Swapping Residues on a Small Helical Binder for NinX

The target is a NinX family protein, a phage protein found here in Vibrio.

Target sequence: MPVLSDLDINKAVAELQGLLVADESDSGYNYGYREKYPSTIWVAKHEHGHQIEPWVQVNFVLTPDDAFPIILDNRISIEPFNDETSWYSSVVDADNNQHKCFDANALKAAMICYLKMNNRI

Starting binder sequence: SEEVERIYAEVERAADEAVADPEPDPKELSVRIHALIKEAIKNGADEKEAYDFGKSVPFGAIGRIFER

Predicted structure:
Amino acid sequence: MPVLSDLDINKAVAELQGLLVADESDSGYNYGYREKYPSTIWVAKHEHGHQIEPWVQVNFVLTPDDAFPIILDNRISIEPFNDETSWYSSVVDADNNQHKCFDANALKAAMICYLKMNNRI
Amino acid sequence: SEEVERIYAEVERAADEAVADPEPDPKELSVRIHALIKEAIKNGADEKEAYDFGKSVPFGAIGRIFER
């Protein structure tokens, strides 16, 4: 698959964060819910597969409070690109390799950089 | 166990109340159900069964809320 959906990005970020992600077959993921919230996911902290905190909604590409800790922890940069509707994100990984992403959505650009720096994509 | 069954009934009641609530709070429901599931396990519920139930009920309630 050459292009990741926002949903795919959010799931991949959650997996890198070590979170449980609700299965697509769970009854709360009916057609009406997914149509209204096409990229929101439910996650839970766990220890060895054992859930230790309640299920919560996250959306790393749309919700600044969800994305910002990841951006700060990994020192991911975000800056406006020349056309006022685009954003440039970049990060340097532990091997000193730079990863980049341009997107109209600043948080999405940063999350793609996070996935790239961890070889998830 | 009678106590586990009562706790599971309370989980379902909490979900039904959230669906009927004019201003539902899915996060608050999730927190409440998680606490009830931990109580069920403390009272002897099978751990896998209890956590599976604690996932399926709130997600079912969320679906019902968005169908309104």

Every structure and every effect below is computed: a structure prediction model scores the interface, and no experiment has confirmed any of it.

1. Q: What happens with F59S + F66M, two swaps on the binder's third helix? In the starting design, F59 lies against the target's A22, D26, W42 and W55, and its backbone also hydrogen-bonds with the backbone of G28. F66, further along the helix, packs against the target's Y33 and Y37. Serine is small and polar, while methionine stays greasy but loses the ring. A: Computed binding goes down, and the starting design remains the baseline. The model no longer places either new side chain reliably against the target. A likely reason is the loss of two aromatic rings from a surface rich in aromatic residues, though the round can't say which swap costs more.

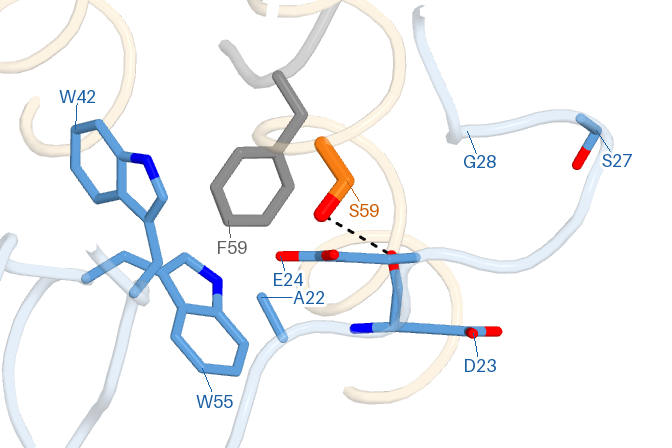
Close-up of F59S, with the old side chain in gray, the new one in orange and target residues, including A22, W42 and W55, in blue. Throughout, dashed lines are the polar contacts of just the one model drawn; the description keeps to bonds found in a majority of the models.

2. Q: What does P26L do at the beginning of the binder's second helix? P26 rests on the target's W42, a large aromatic residue on a strand. Both proline and leucine are nonpolar, but leucine has a longer, more flexible side chain. A: Computed binding goes up by a wide margin, so P26L is carried forward and the design containing it becomes the baseline. L26 still packs on W42, while F59 of the binder loses its contact with the target's D26. The contact list alone doesn't account for so large a gain; leucine's greater greasy bulk beside the tryptophan may be part of it.

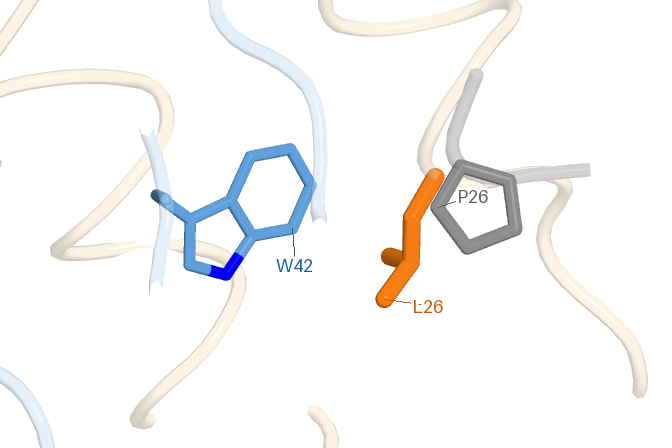
Close-up of P26L beside the target's W42.

3. Q: How does Y51N fare, in the first half of the third helix? Y51 does two jobs in the baseline: its side chain hydrogen-bonds to the backbone of the target's Q51, and it packs on that same residue. Asparagine is polar too, but smaller and without a ring. A: Predicted binding falls steeply, and the baseline is unchanged. N51 makes only a marginal contact with the target's H50, and both interactions with Q51 are gone. The shorter side chain probably can't replace what the tyrosine supplied.

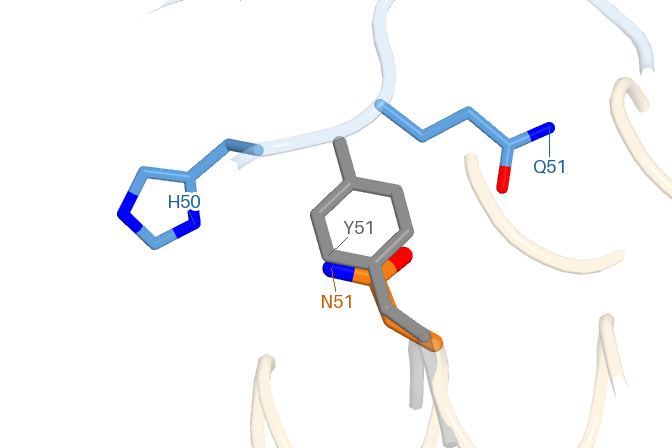
Close-up of Y51N near the target's H50 and Q51.

4. Q: What is the effect of I62V + E67A, toward the end of the third helix? I62 packs on the target's Y33 and W42. E67, almost at the binder's last residue, hydrogen-bonds to the target's N30 and packs on it. One swap trims a greasy side chain slightly; the other removes a charged one. A: The computed binding drops, though not drastically, and neither swap is kept. V62 still touches Y33 and now G28, but no longer W42. A67 has no lasting contact with the target, while the binder's F59 regains D26. Less greasy surface at 62 and a lost polar contact at 67 could both contribute, and the pair can't be separated here.

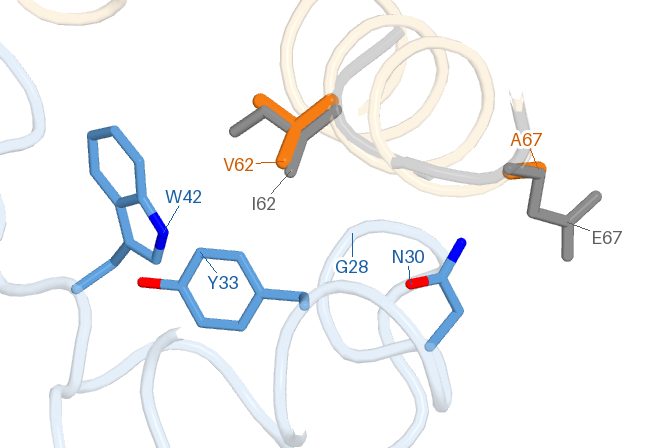
Close-up of I62V and E67A, with the target's G28, N30, Y33 and W42.

5. Q: What follows from K55V + F66I, both on the third helix? K55 sits against the target's A22 and W55, and its positive charge lies in the neighborhood of the acidic D26. F66 packs on the target's G32, Y33, K36 and Y37. Both replacements are greasy and branched, with neither a charge nor a ring. A: Computed binding goes down a long way, leaving the baseline as it was. Neither V55 nor I66 settles into a dependable position in the model. The missing charge and the missing ring are both plausible causes, and this pairing doesn't tell them apart.

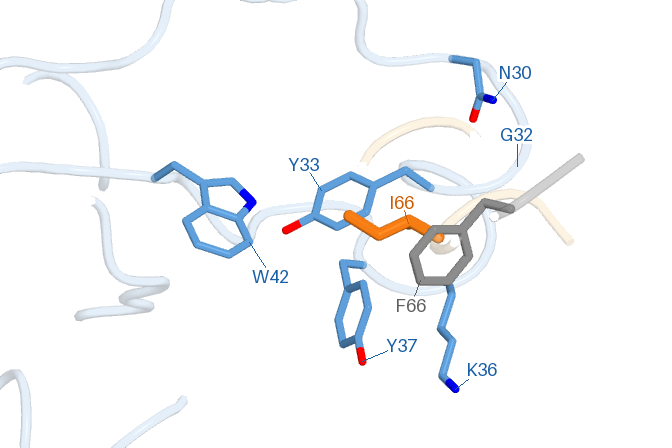
Close-up of F66I, laid onto the earlier design's pose, near the target's G32, Y33, K36 and Y37.

6. Q: What if F66I comes with a change on the second helix instead, as H34T + F66I? H34 packs on a loop of the target, touching Q51, E53 and P54. F66 has the same four neighbors as before: G32, Y33, K36 and Y37. Threonine is polar like histidine, but much smaller and ringless. A: The predicted loss is again severe, and the baseline stands. The model can't place T34 or I66 with any certainty. F66I has now been part of two large losses, which fits a need for an aromatic ring at 66, but it had a partner both times, so the suspicion remains unproven.

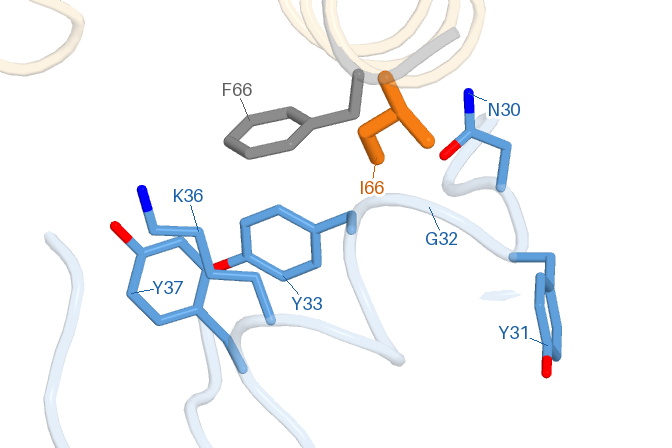
Close-up of F66I, laid onto the earlier design's pose, with the target's N30, Y33, K36 and Y37 among the residues drawn.

7. Q: What do E47D + R64F bring to the third helix? E47, near its start, only grazes the target's H50. R64, near its far end, has no stable contact with the target. Aspartate keeps the negative charge on a shorter side chain, whereas phenylalanine exchanges a positive charge for a greasy ring. A: Computed binding goes down sharply, so both swaps are dropped. The model gives no trustworthy position for D47 or F64. Since the original residues did so little at the interface, their contacts don't explain the size of the fall, and the blame can't be assigned to either swap.

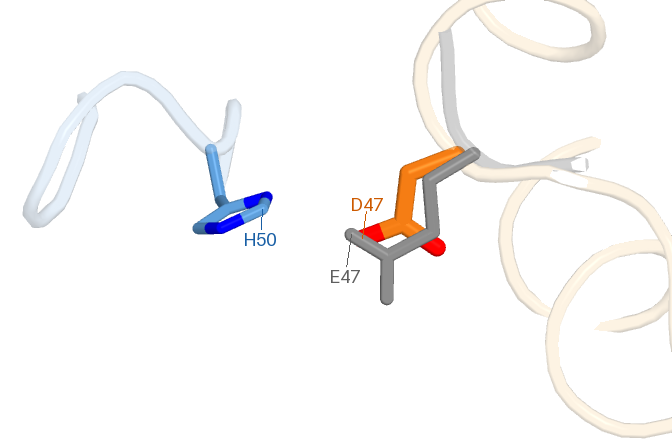
Close-up of E47D, laid onto the earlier design's pose, near the target's H50.

8. Q: How does the third helix take Y51I + F59R? Y51 hydrogen-bonds to the backbone of the target's Q51 and packs on it. F59 lies against the target's A22, S27, W42 and W55. Isoleucine is greasy but can't form a side-chain hydrogen bond; arginine is long and positively charged. A: Predicted binding collapses, and the baseline holds. Neither new side chain has a clear place at the interface. The likely cost is a lost hydrogen bond at 51, a charge put in place of a greasy ring at 59, or both.

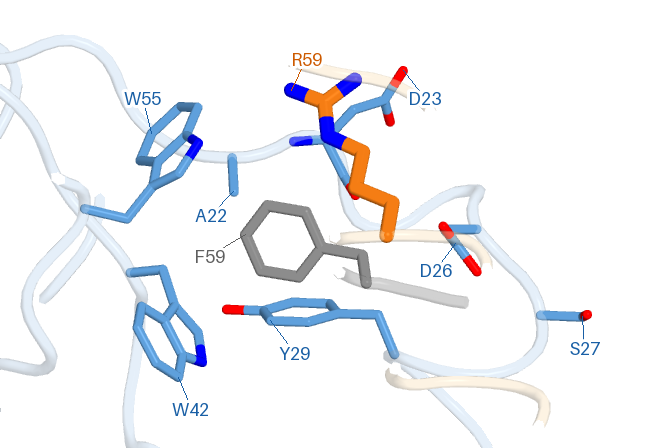
Close-up of F59R, with the target's A22, D26, S27, W42 and W55 among the residues drawn.

9. Q: What does I62A do on its own? I62 packs on the target's Y33 and W42. Alanine is also nonpolar, but it offers far less side chain. A: Computed binding goes down substantially, and I62 stays in the baseline. The model finds no reliable placement for A62 against the target. With a single swap, the loss belongs to this position, and the probable reason is that alanine is too small to fill the space beside two aromatic residues.

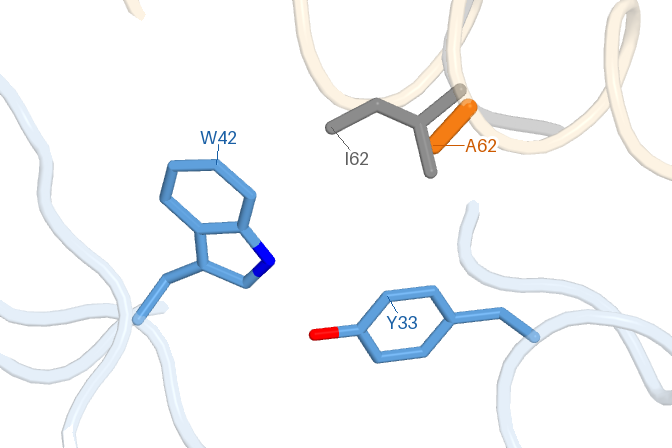
Close-up of I62A, laid onto the earlier design's pose, beside the target's Y33 and W42.

10. Q: What comes of G54E, in the middle of the third helix? G54 has no side chain beyond a hydrogen and no steady contact with the target. Glutamate adds both length and a negative charge. A: The computed result is much poorer, so glycine remains. E54 does gain a hydrogen bond to the target's Q51, so the contacts don't explain the loss. One possibility is that this part of the helix has little room for a larger side chain.

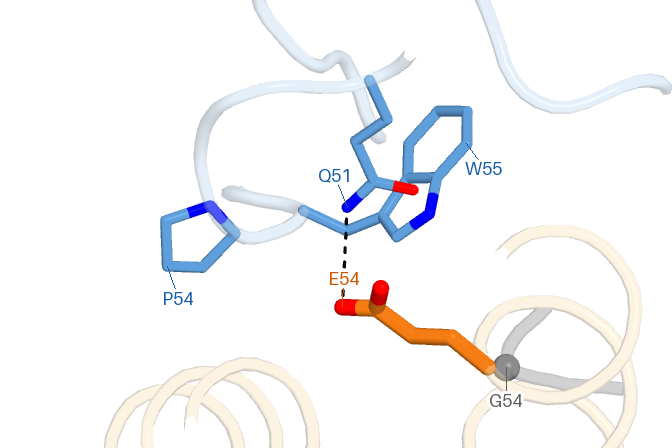
Close-up of G54E, with the target's Q51, P54 and W55.

11. Q: What happens with V31L + F66S, which touch two separate parts of the interface? V31, on the second helix, packs on the target's P54. F66, on the third, packs on G32, Y33, K36 and Y37. Leucine is a slightly larger greasy residue, while serine is small and polar. A: Computed binding goes down heavily, and the baseline doesn't move. Neither L31 nor S66 is positioned with confidence. Losing the large ring at 66 is a reasonable suspect, but V31L was never tried alone, so its share is unknown.

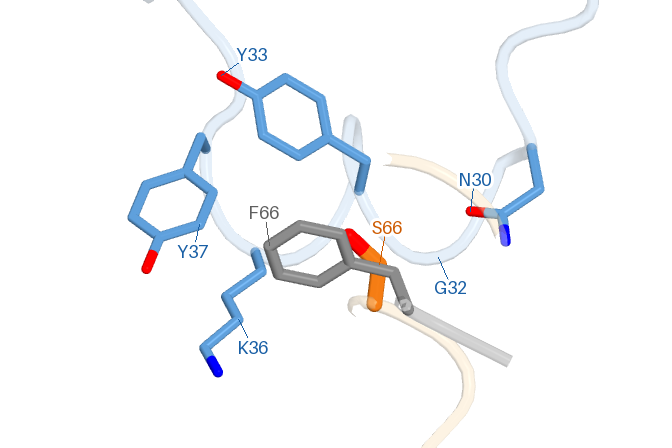
Close-up of F66S near the target's G32, Y33, K36 and Y37.

12. Q: What is the outcome of Y51D + G54M, a few residues apart on the third helix? Y51 hydrogen-bonds to the backbone of the target's Q51 and packs on it, and G54 has no stable target contact. Aspartate is small and negatively charged; methionine is long and greasy. A: There is another large predicted loss, and neither swap is adopted. D51 hydrogen-bonds to the target's H50, and M54 packs on Q51, so new contacts do form. They evidently don't make up for what is lost, perhaps because aspartate lacks tyrosine's ring, though the added bulk at 54 may matter as well.

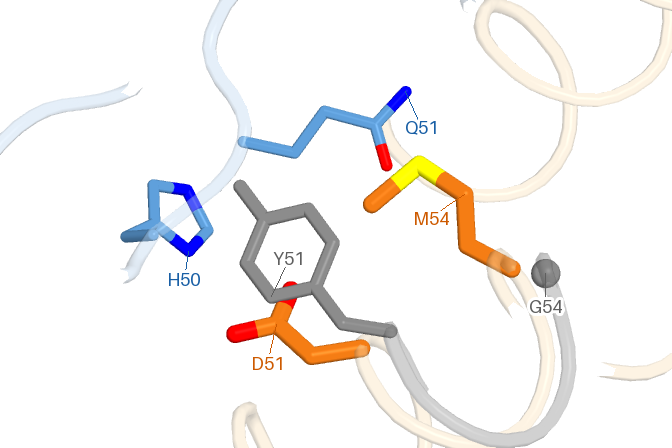
Close-up of Y51D and G54M near the target's H50 and Q51.

13. Q: What do D21S + P58F do? D21 is in the loop before the second helix, and P58 is on the third helix, next to F59. Neither has a steady contact with the target. Serine removes a negative charge, while phenylalanine introduces a large greasy ring. A: Computed binding goes up, and both swaps join P26L in the new baseline. F58 now packs on the target's W42 and W55, while S21 still touches nothing steadily. Elsewhere on the binder, E47 packs on H50 and F59 regains D26. The new ring against two tryptophans is the most visible change, but the swaps were made together, so D21S may also have played a part.

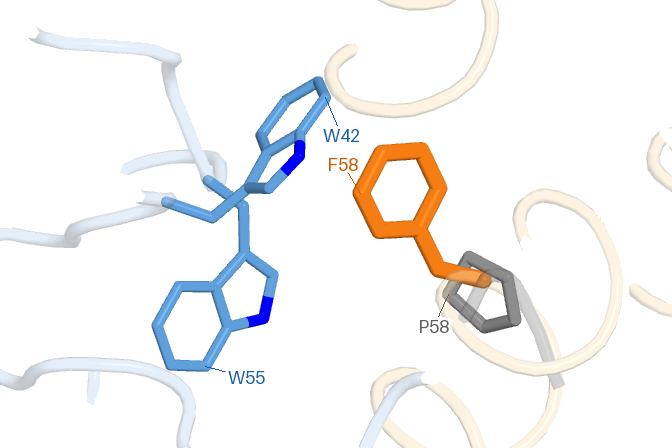
Close-up of P58F beside the target's W42 and W55.

14. Q: What does E67K change near the end of the binder? E67 makes only a faint contact with the target's N30. Lysine reverses the charge and is a little longer. A: Computed binding is essentially unchanged, so the baseline keeps E67. K67 touches N30 just as lightly, and F59 loses its contact with D26. With so little contact on either side of the swap, the sign of the charge here seems to matter little.

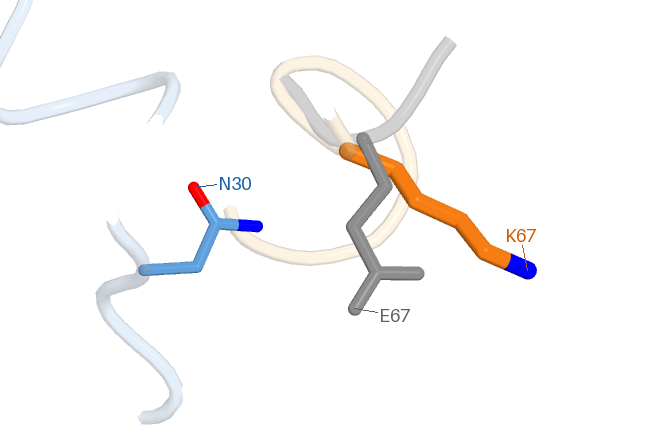
Close-up of E67K near the target's N30.

15. Q: How does E47Y compare, at the start of the third helix? In the current baseline, E47 both hydrogen-bonds to the target's H50 and packs on it. Tyrosine gives up the negative charge for a large aromatic ring. A: Predicted binding barely moves, and E47 is retained. Y47 still packs on H50, without the hydrogen bond. Further along, the binder's F59 picks up the target's Y29 and loses D26. Packing by the larger side chain may offset the missing hydrogen bond.

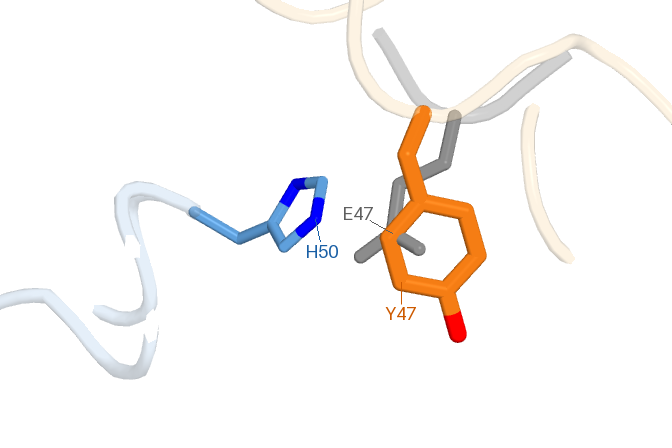
Close-up of E47Y beside the target's H50.

16. Q: And E47R, at the same position? The starting point is the same glutamate, hydrogen-bonded to the target's H50 and packed on it. Arginine is longer and carries the opposite charge. A: Computed binding holds level, and the baseline continues with E47. R47 packs on H50 but doesn't hydrogen-bond to it. Taken with the tyrosine result, this suggests that a negative charge isn't essential at 47, provided the side chain is long enough to cover the histidine.

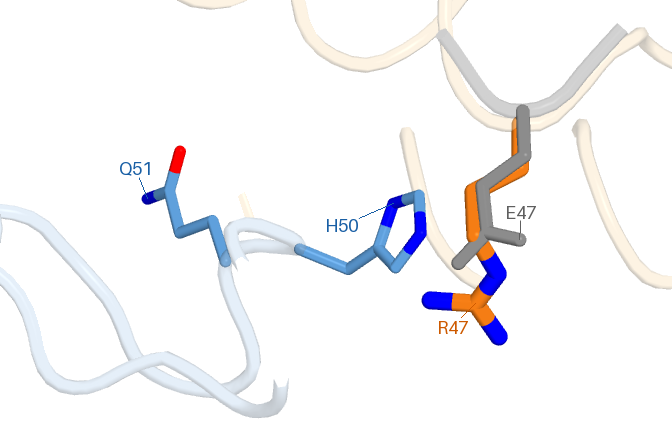
Close-up of E47R near the target's H50 and Q51.

17. Q: What does F66Y do, now that position 66 is changed alone? F66 packs on the target's G32, Y33, K36 and Y37. Tyrosine keeps the aromatic ring and adds a hydroxyl group. A: The model sees no real difference, and F66 stays. Y66 packs on the same four residues. The shared ring is the probable reason the two are interchangeable, with the extra hydroxyl neither helping nor hurting noticeably.

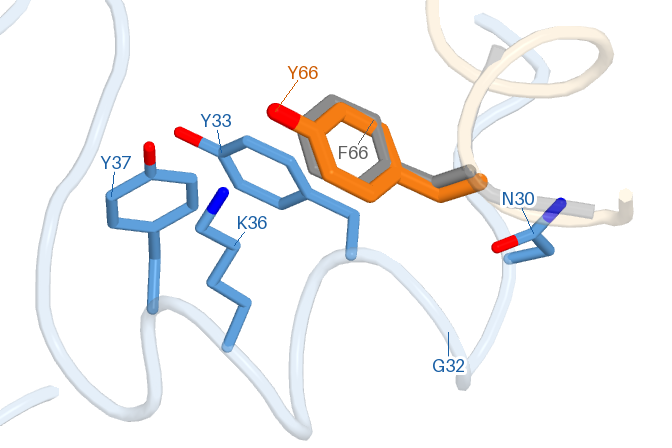
Close-up of F66Y with the target's G32, Y33, K36 and Y37.

18. Q: What happens with I62E, where the third helix meets the target's Y33 and W42? I62 packs on both. Glutamate is of useful length, but it brings a negative charge to a greasy spot. A: Computed binding goes down dramatically, and I62 is kept. E62 packs on W42 and hydrogen-bonds to it, but loses Y33. Other binder residues shift too: H34 gains a hydrogen bond to the backbone of E53 but loses I52, F66 gains N30, F59 loses D26, and the backbone of G63 loses its hydrogen bond to N30. The likely problem is a charge where a greasy side chain had been sitting between aromatic neighbors.

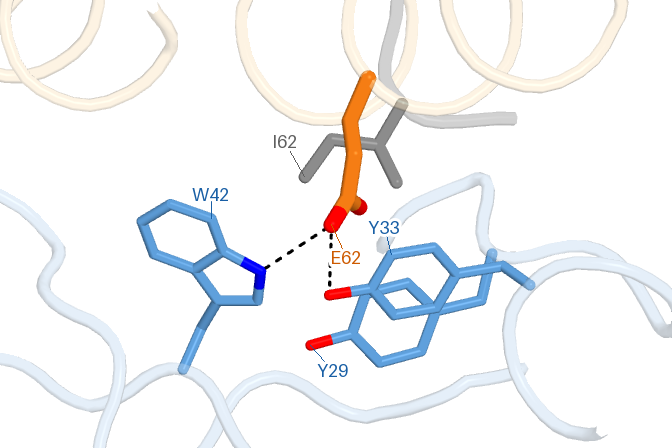
Close-up of I62E near the target's Y29, Y33 and W42.

19. Q: What does F66E do to the far end of the third helix? F66 again starts out packed on the target's G32, Y33, K36 and Y37. Glutamate replaces its ring with a flexible, negatively charged chain. A: Computed binding goes down, by a plain but not extreme amount, and the baseline is unchanged. E66 keeps G32 and Y33 but loses K36 and Y37. As a single swap, it ties the loss to this position, and the missing aromatic ring is the simplest explanation.

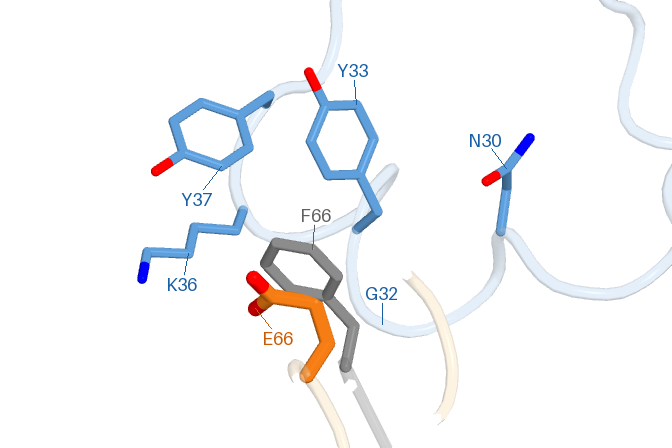
Close-up of F66E with the target's G32, Y33, K36 and Y37.

The best design overall is therefore the starting binder with P26L + D21S + P58F, and its computed binding is far better than where it began.

Final binder sequence: SEEVERIYAEVERAADEAVASPEPDLKELSVRIHALIKEAIKNGADEKEAYDFGKSVFFGAIGRIFER

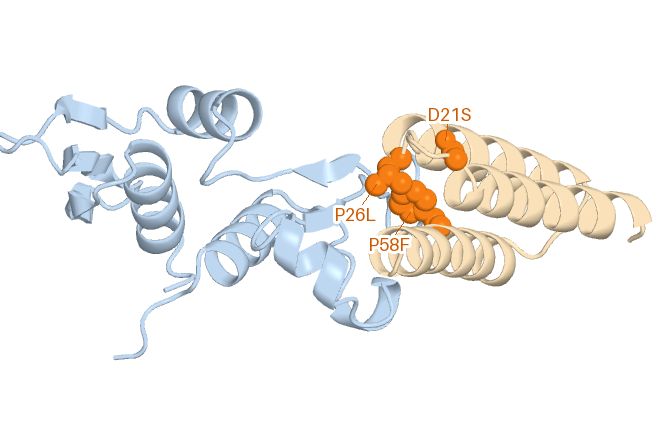
The whole final complex, with the target in pale blue, the binder in pale orange and the side chains that differ from the start as orange spheres.

What this target wants from a binder

The predictions favor a greasy, largely aromatic face on the third helix, set against the target's own aromatic residues. Position 62 is the clearest case: isoleucine suits the pocket by Y33 and W42, alanine appears too small, and glutamate puts a charge where it isn't welcome. Even valine was part of a loss, though it came with another swap. Position 66 favors an aromatic ring beside Y33, K36 and Y37. Phenylalanine and tyrosine do equally well, glutamate does worse, and the ringless alternatives appeared only in losing pairs.

Around W42 and W55, the predictions favor more greasy surface. Leucine at 26 earns its place by itself. Phenylalanine at 58 makes fitting contacts, but shares its gain with D21S. Phenylalanine at 59 looks worth keeping, since serine and arginine both featured in losses, though never alone.

Along the target's loop from H50 to P54, tyrosine at 51 stands out, offering both a ring and a hydrogen bond to the backbone of Q51. Asparagine alone is much worse, and isoleucine and aspartate fare badly in pairs. H34 and V31 cover the far side of this loop, and K55 can pair its positive charge with D26; keeping all three is sensible, but the evidence comes only from combined swaps. S30, which hydrogen-bonds to the backbone of W55, was never tested.

Some positions are forgiving. Position 47 accepts glutamate, tyrosine or arginine against H50, and 67 accepts either charge near N30. Position 54 is not so easygoing: glycine is favored there, even though a larger side chain can reach the target. The things to avoid, then, are charges or small residues at 62, the loss of the ring at 66 or 51, and added bulk at 54. A new contact is no guarantee of a better prediction, as G54E and I62E both show.